# Designing a nanobody against HapK

The starting design is a 117-residue nanobody with no well-defined placement on its target, the bacterial REDY-like protein HapK. Every structure and outcome here comes from prediction; nothing has been measured.

Target sequence: MPKFKMLVLSNAVDARDEEFNRWYDEVHLRDVFRVPGVTGAERYRMRSGKGWKYLAIYELECDDPAAVERELMARAGTDAMQMTDAFDMQSFYMGSAELITPFRAA

Starting nanobody: QVQLVESGGGLVQAGGSLRLSCAASGIDFDSYIMAWYRQDPGKQRALVARIFGGWKPKYDDSVKGRFTISRDNAKNTVHLQMNSLKPEDTAVYYCNARSIFSAAQYWGQGTQVTVSS

Residues are numbered sequentially along each chain, not by an antibody scheme. Mutations are always in the nanobody, and each variant is built from, and compared with, the best design so far.

## Asparagine in place of Ser102

Ser102, in the CDR3 loop, has no reliable partner. What does a slightly larger polar side chain do?

Prediction: The mutation is computed to be neutral and is not kept. The nanobody's placement stays uncertain.

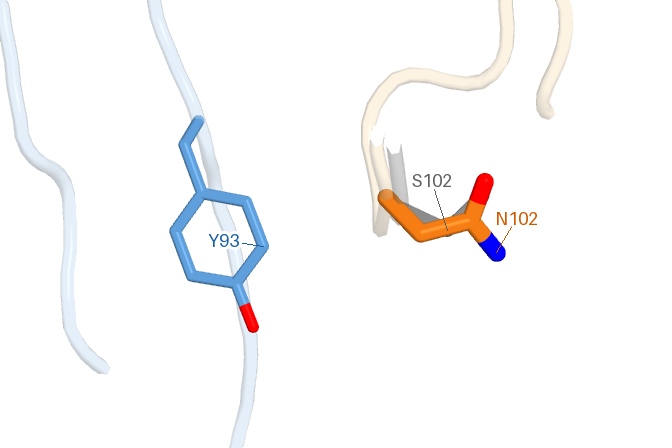
Asparagine (orange) in place of Ser102 (gray), with target Tyr93 (blue). Here and below, any dashes link polar atoms that lie close in one sampled model; a bond that most other predictions lack is treated as absent in the text.

## Glutamate in place of Ile33, Gly54 and Ser102

None of these residues has dependable contacts. What if each CDR loop takes a negative charge?

Prediction: The variant is a predicted loss. It has no settled placement either, so contacts cannot say why.

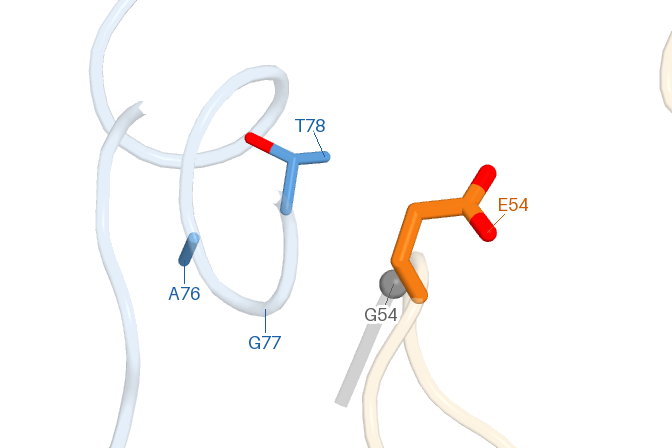
Glutamate in place of Gly54, with target Ala76, Gly77 and Thr78.

## Glutamine in place of Ile51, methionine in place of Phe52, tyrosine in place of Ile100

How does the design respond to replacing these hydrophobic CDR2 and CDR3 residues, whose partners are unknown?

Prediction: The combination is computed to be unfavorable. Docking remains uncertain, and no single mutation can be blamed.

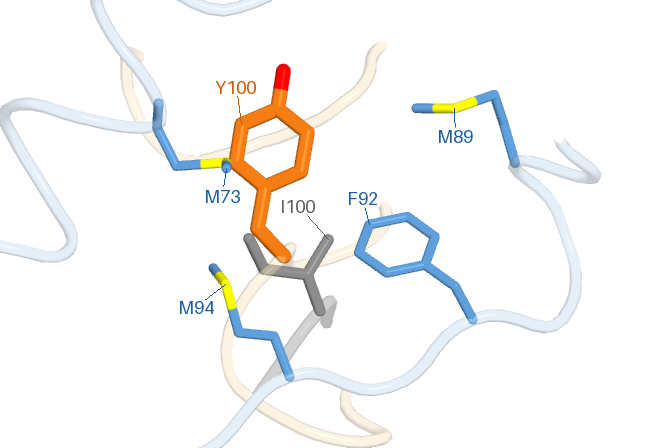
Tyrosine in place of Ile100, with target Met73, Met89, Phe92 and Met94.

## Leucine in place of Phe52

Phe52 in CDR2 has no established contacts. Does its ring matter at this stage?

Prediction: Leucine is predicted to be harmless, but leaves the placement unresolved. The starting design stays.

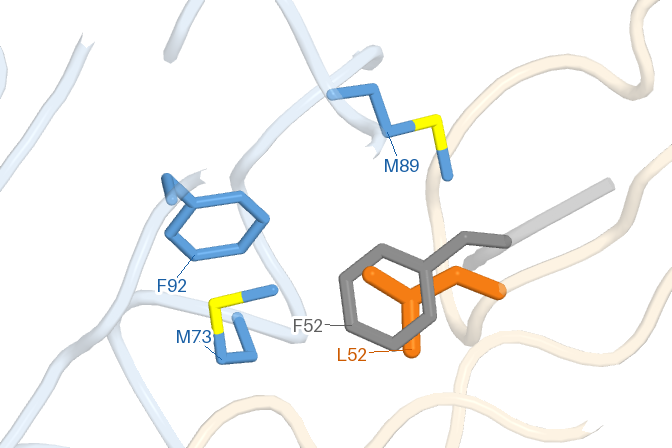
Leucine in place of Phe52, with target Met73, Met89 and Phe92.

## Glutamate in place of Arg98

Arg98 in CDR3 also lacks a definite partner. What follows from reversing its charge?

Prediction: The reversal is predicted to be harmful, with no trustworthy complex to explain it.

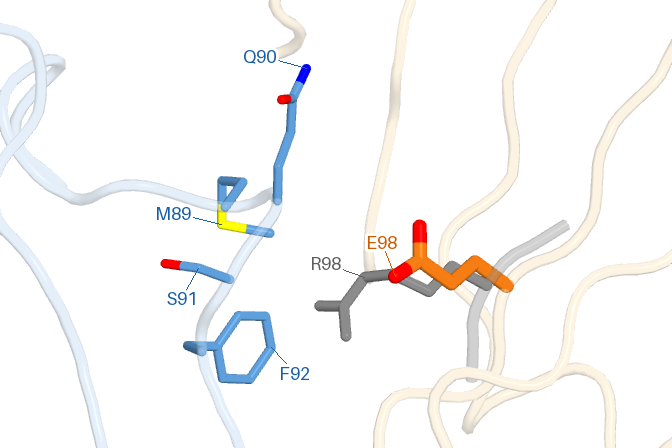
Glutamate in place of Arg98, with target Met89 through Phe92.

## Methionine in place of Trp55

Trp55 is a bulky CDR2 residue with no assignable contacts. How does a slimmer hydrophobic side chain fare?

Prediction: This is a predicted gain and is carried forward. The nanobody now takes a definite position, with Met55 against target Ala76, Gly77, Met83 and Met89. A flexible chain probably fits these nonpolar loop residues more easily than rigid rings do.

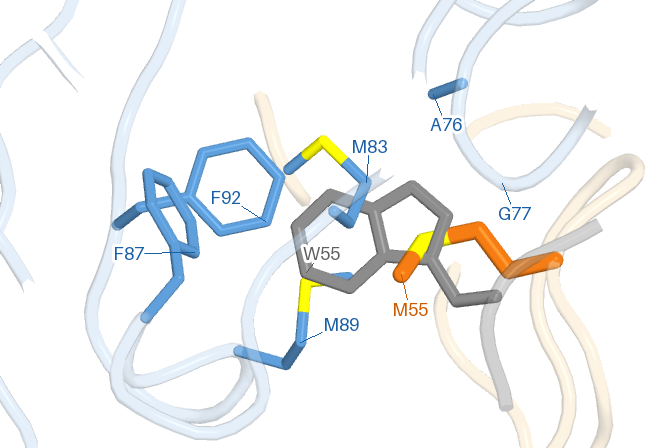
Methionine in place of Trp55, with target Ala76, Gly77, Met83 and Met89.

## Tyrosine in place of Ile33, serine in place of Arg98, tryptophan in place of Ile100

Ile33 touches target Met89. Arg98 hydrogen-bonds to the backbone of target Met89, Gln90 and Phe92. Ile100 lies against target Met73 and Phe92 and makes a backbone hydrogen bond with Met94. What happens when all three change?

Prediction: A large predicted loss follows, and the placement becomes uncertain again. Lost hydrogen bonds or crowding by the new rings could each contribute.

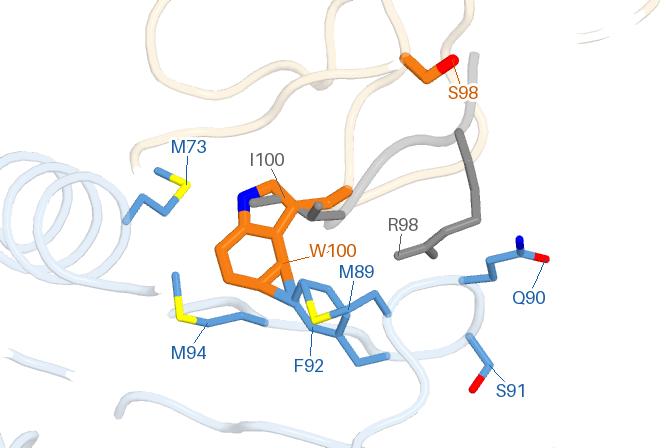
Tryptophan in place of Ile100 and serine in place of Arg98, with target Met73, Gln90, Phe92 and Met94.

## Glutamine in place of Lys58

Lys58 in CDR2 makes no consistent contact. Does an uncharged amide make a difference?

Prediction: The mutation is computed to be strongly favorable and is kept. Gln58 rests on target Met89, while nanobody Arg50, Phe52 and Met55 gain contacts with target Gln90, Phe92 and Phe87, respectively. Removing a charge beside this hydrophobic patch may let the whole loop settle closer.

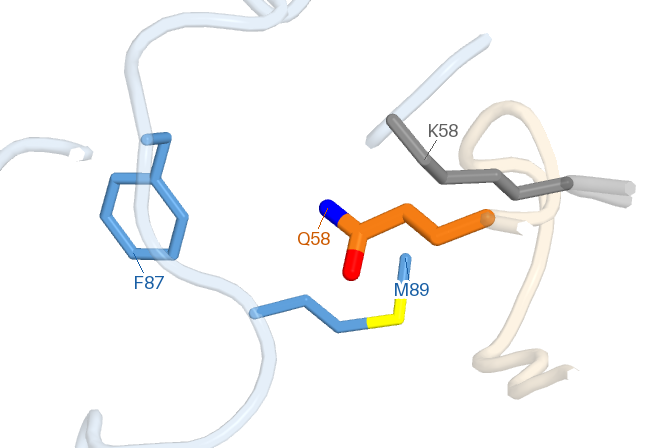
Glutamine in place of Lys58, with target Phe87 and Met89.

## Alanine in place of Gly54

Gly54 in CDR2 only grazes target Ala76 and Gly77. What does adding a methyl group do?

Prediction: Alanine is predicted to be helpful and joins the best design so far. It sits against target Gly77, perhaps filling a small gap or stiffening CDR2.

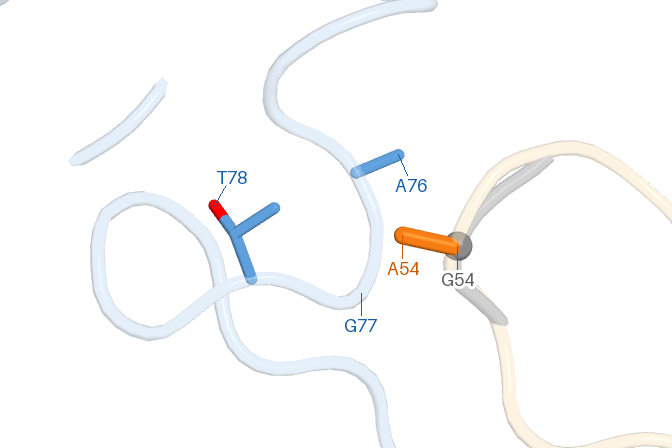
Alanine in place of Gly54, with target Ala76, Gly77 and Thr78.

## Leucine in place of Ile51, glutamine in place of Ala54, glutamate in place of Phe101

Ile51 brushes target Met89, Ala54 meets target Gly77, and Phe101 in CDR3 covers target Glu69, Met73 and Met94. How do the replacements fare together?

Prediction: They amount to a predicted loss. Leu51 remains marginal and Gln54 reaches target Gly77 and Thr78, but Glu101 lies near target Glu69. Repulsion between like charges is a plausible cause, though it is not isolated.

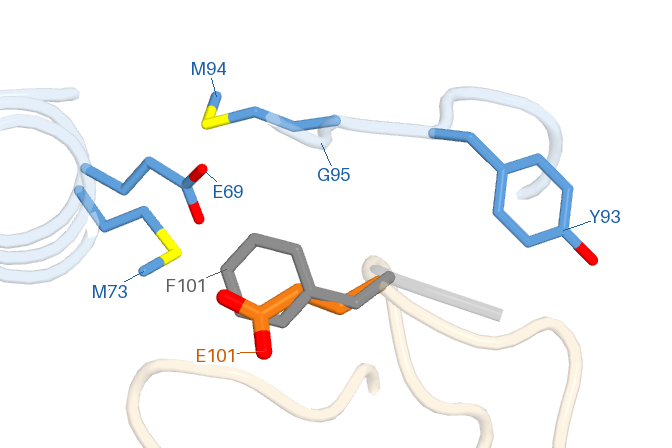
Glutamate in place of Phe101, with target Glu69, Met73 and Met94.

## Valine in place of Ile100

Ile100 contacts target Met73, Phe92 and Met94. Does one carbon fewer matter?

Prediction: The trim is predicted to be harmless, and the best design so far is unchanged. Val100 loses target Met73 but retains the other contacts and the backbone bond to Met94, which may matter more. Nanobody Ile33 also picks up target Phe92.

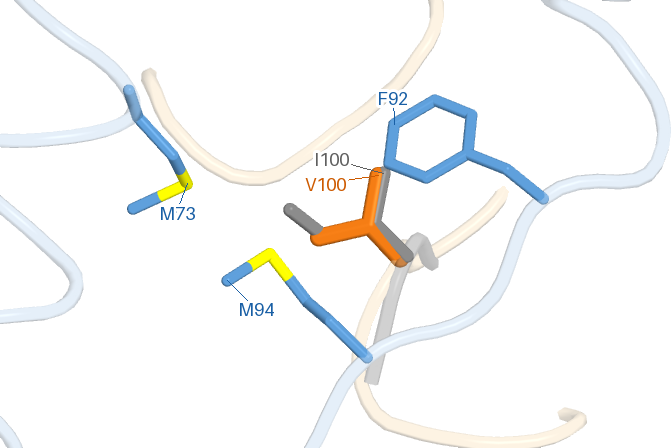
Valine in place of Ile100, with target Met73, Phe92 and Met94.

## Leucine in place of Phe101

Phe101 spans the target's helical Glu69 and Met73 and its strand residue Met94. What does a smaller hydrophobic side chain do here?

Prediction: Leucine is computed to be unfavorable. It touches only target Met94, suggesting that the broad ring serves to bridge helix and strand.

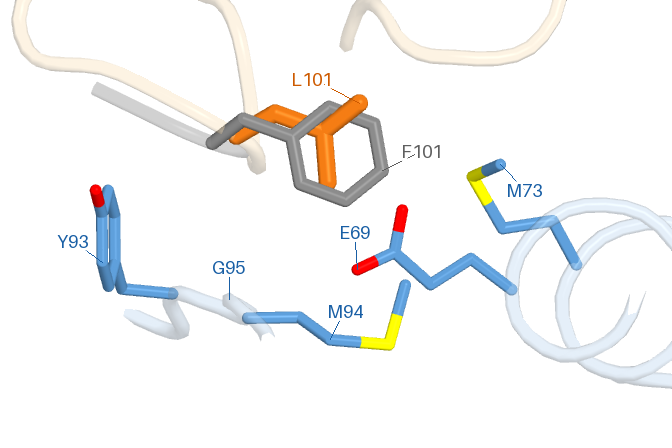
Leucine in place of Phe101, with target Glu69, Met73 and Met94.

## Isoleucine in place of Arg50, valine in place of Ile100 and Ala103

Arg50 in CDR2 touches target Met89 and hydrogen-bonds to Gln90. Ile100 meets target Met73, Phe92 and Met94, while Ala103 in CDR3 has no regular partner. What comes of changing them together?

Prediction: The variant is a predicted gain, and all three mutations are kept. Ile50 lies against target Met89 and Gln90, Val100 behaves as before, and Val103 reaches target Trp52. Nanobody framework residues Tyr37 and Leu47 now engage target Gln90, and Ile33 shifts from target Met89 to Phe92. Nanobody Phe52 and Arg98 give up packing against target Met89 and Gln90, respectively.

Since Val100 alone is neutral, the benefit probably involves position 50, position 103 or both.

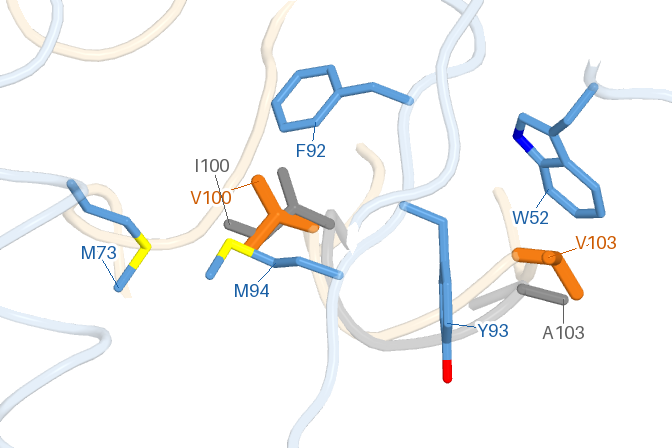
Valine in place of Ile100 and Ala103, with target Trp52, Met73, Phe92 and Met94.

## Phenylalanine in place of Ile50 and Gln58, tryptophan in place of Met55

Ile50 touches target Met89 and Gln90, and Met55 nestles among target Ala76, Met83, Phe87 and Met89. Gln58 now hydrogen-bonds to the backbone of target Asp85 and Phe87. How does this surface take to aromatic rings?

Prediction: The set is predicted to be very harmful. Phe50 and Trp55 keep the same partners, but Phe58 disengages, and nanobody Tyr37 loses its bond to target Gln90. Phenylalanine cannot reproduce glutamine's hydrogen bonds, a likely cost, although added bulk may also contribute.

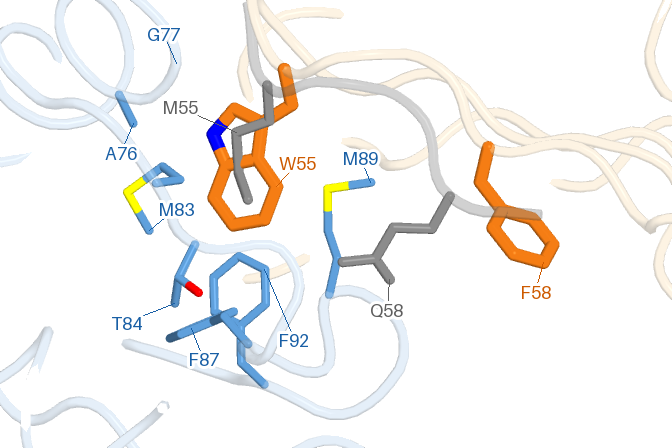
Tryptophan in place of Met55 and phenylalanine in place of Gln58, with target Ala76, Met83, Phe87 and Met89.

## Lysine in place of Arg98

Arg98 hydrogen-bonds to the backbone of target Gln90 and Phe92. What happens with a different positive side chain?

Prediction: Lysine brings a predicted loss. It bonds only to target Gln90, so charge alone seems insufficient. Arginine's broad guanidinium group can span backbone oxygens more readily than lysine's amine.

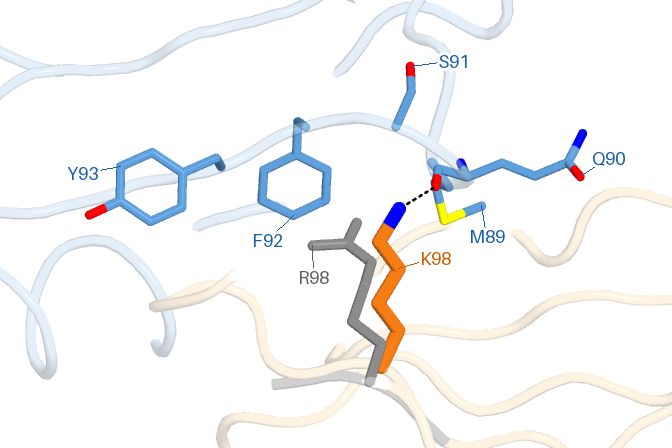
Lysine in place of Arg98, with target Met89 through Tyr93.

## Isoleucine in place of Phe52

Phe52 presses against target Met73 and Phe92. How does a branched aliphatic side chain compare?

Prediction: It is computed to be strongly unfavorable. Ile52 meets target Met89 instead, and nanobody Ser31 and Phe101 both lose target Met73, although Gln58 gains a bond to the target's Met89 backbone. The ring appears to organize the packing around the helix. Leucine's earlier neutrality may reflect a design with no settled interface to disturb.

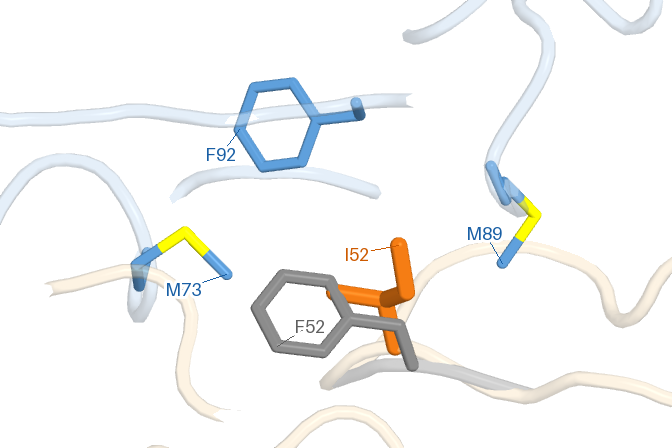
Isoleucine in place of Phe52, with target Met73, Met89 and Phe92.

## Leucine in place of Met55

Met55 contacts target Ala76, Met83, Phe87 and Met89. Does branching at a similar size change things?

Prediction: The swap is predicted to be harmless, though Met55 stays. Leu55 loses target Phe87 but keeps the rest, so a medium-sized hydrophobic residue seems sufficient.

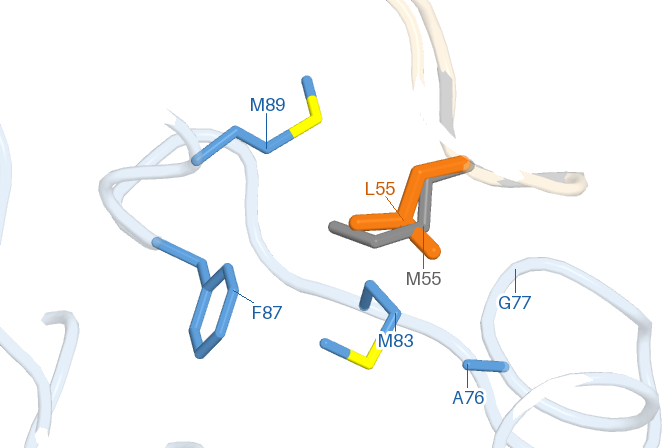
Leucine in place of Met55, with target Ala76, Met83, Phe87 and Met89.

## Isoleucine in place of Arg98

What if a hydrophobic residue takes over from the arginine bonded to target Gln90 and Phe92?

Prediction: The result is a large predicted loss. Ile98 merely skims target Gln90, and its side chain cannot hydrogen-bond, the likely reason. Nanobody Val103 gains target Tyr93, while Met55 loses target Phe87.

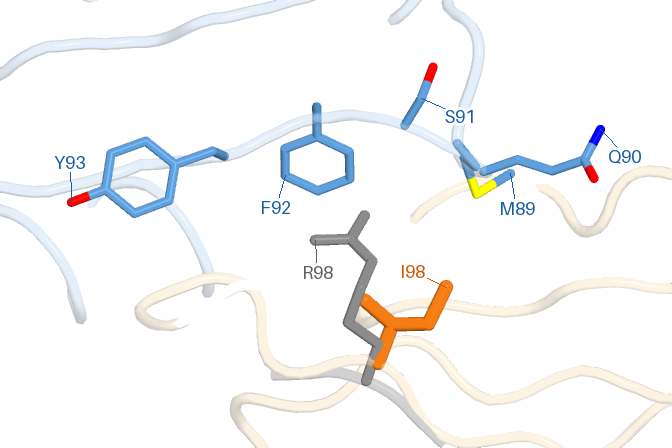
Isoleucine in place of Arg98, with target Met89 through Tyr93.

## Serine in place of Arg98

How does a small hydroxyl fare where arginine reaches the backbone of target Gln90 and Phe92?

Prediction: Serine is predicted to be very harmful. It holds no lasting contact, probably because it is too short, and nanobody Ser31 loses target Met73.

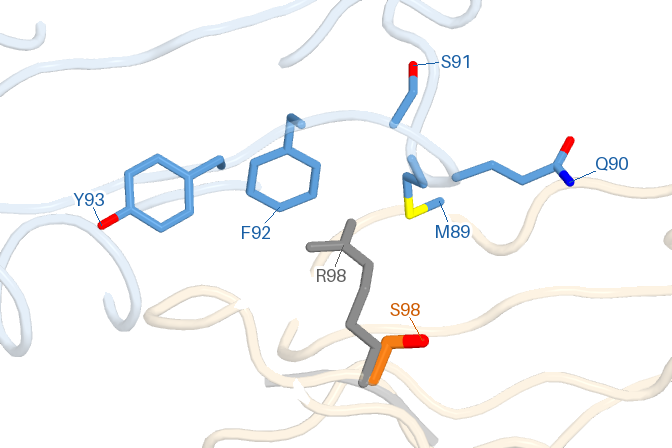
Serine in place of Arg98, with target Met89 through Tyr93.

## What HapK wants from a binder

The best design overall carries the new residues Ile50, Ala54, Met55, Gln58, Val100 and Val103. It is a large predicted gain over the start, with a confidently modelled interface.

Final nanobody: QVQLVESGGGLVQAGGSLRLSCAASGIDFDSYIMAWYRQDPGKQRALVAIIFGAMKPQYDDSVKGRFTISRDNAKNTVHLQMNSLKPEDTAVYYCNARSVFSVAQYWGQGTQVTVSS

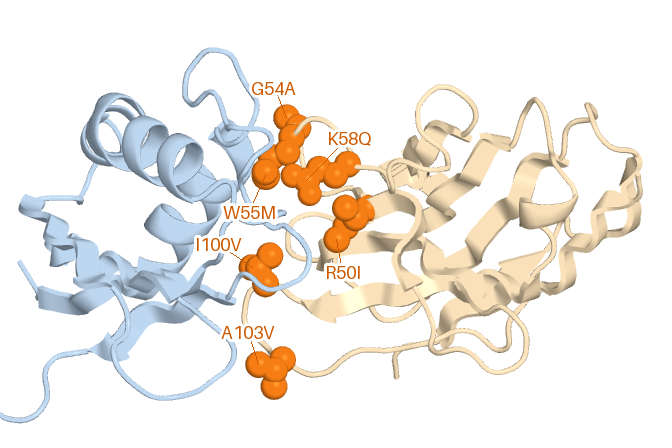
The final complex, with HapK pale blue, the nanobody pale orange and side chains that differ from the start as orange spheres.

The predictions favor hydrophobic packing on a methionine-rich surface, anchored by hydrogen bonds to the target's backbone. Arginine at nanobody position 98 bonds to target Gln90 and Phe92 and outperforms every substitute tried. Glutamine at 58 bonds to target Asp85 and Phe87, beside a salt bridge from nanobody Lys56 to that same aspartate.

For packing, they favor phenylalanine at 52 and 101 around target Met73, methionine or leucine at 55, alanine at 54, and valine or isoleucine at 100, whose backbone pairs with target Met94. Ile50 and Val103 are supported only as part of a combination.

The changes they disfavor are replacing Arg98, removing the rings at 52 or 101 from the formed interface, and making positions 50, 55 and 58 aromatic together. A negative charge beside target Glu69 is probably also best avoided.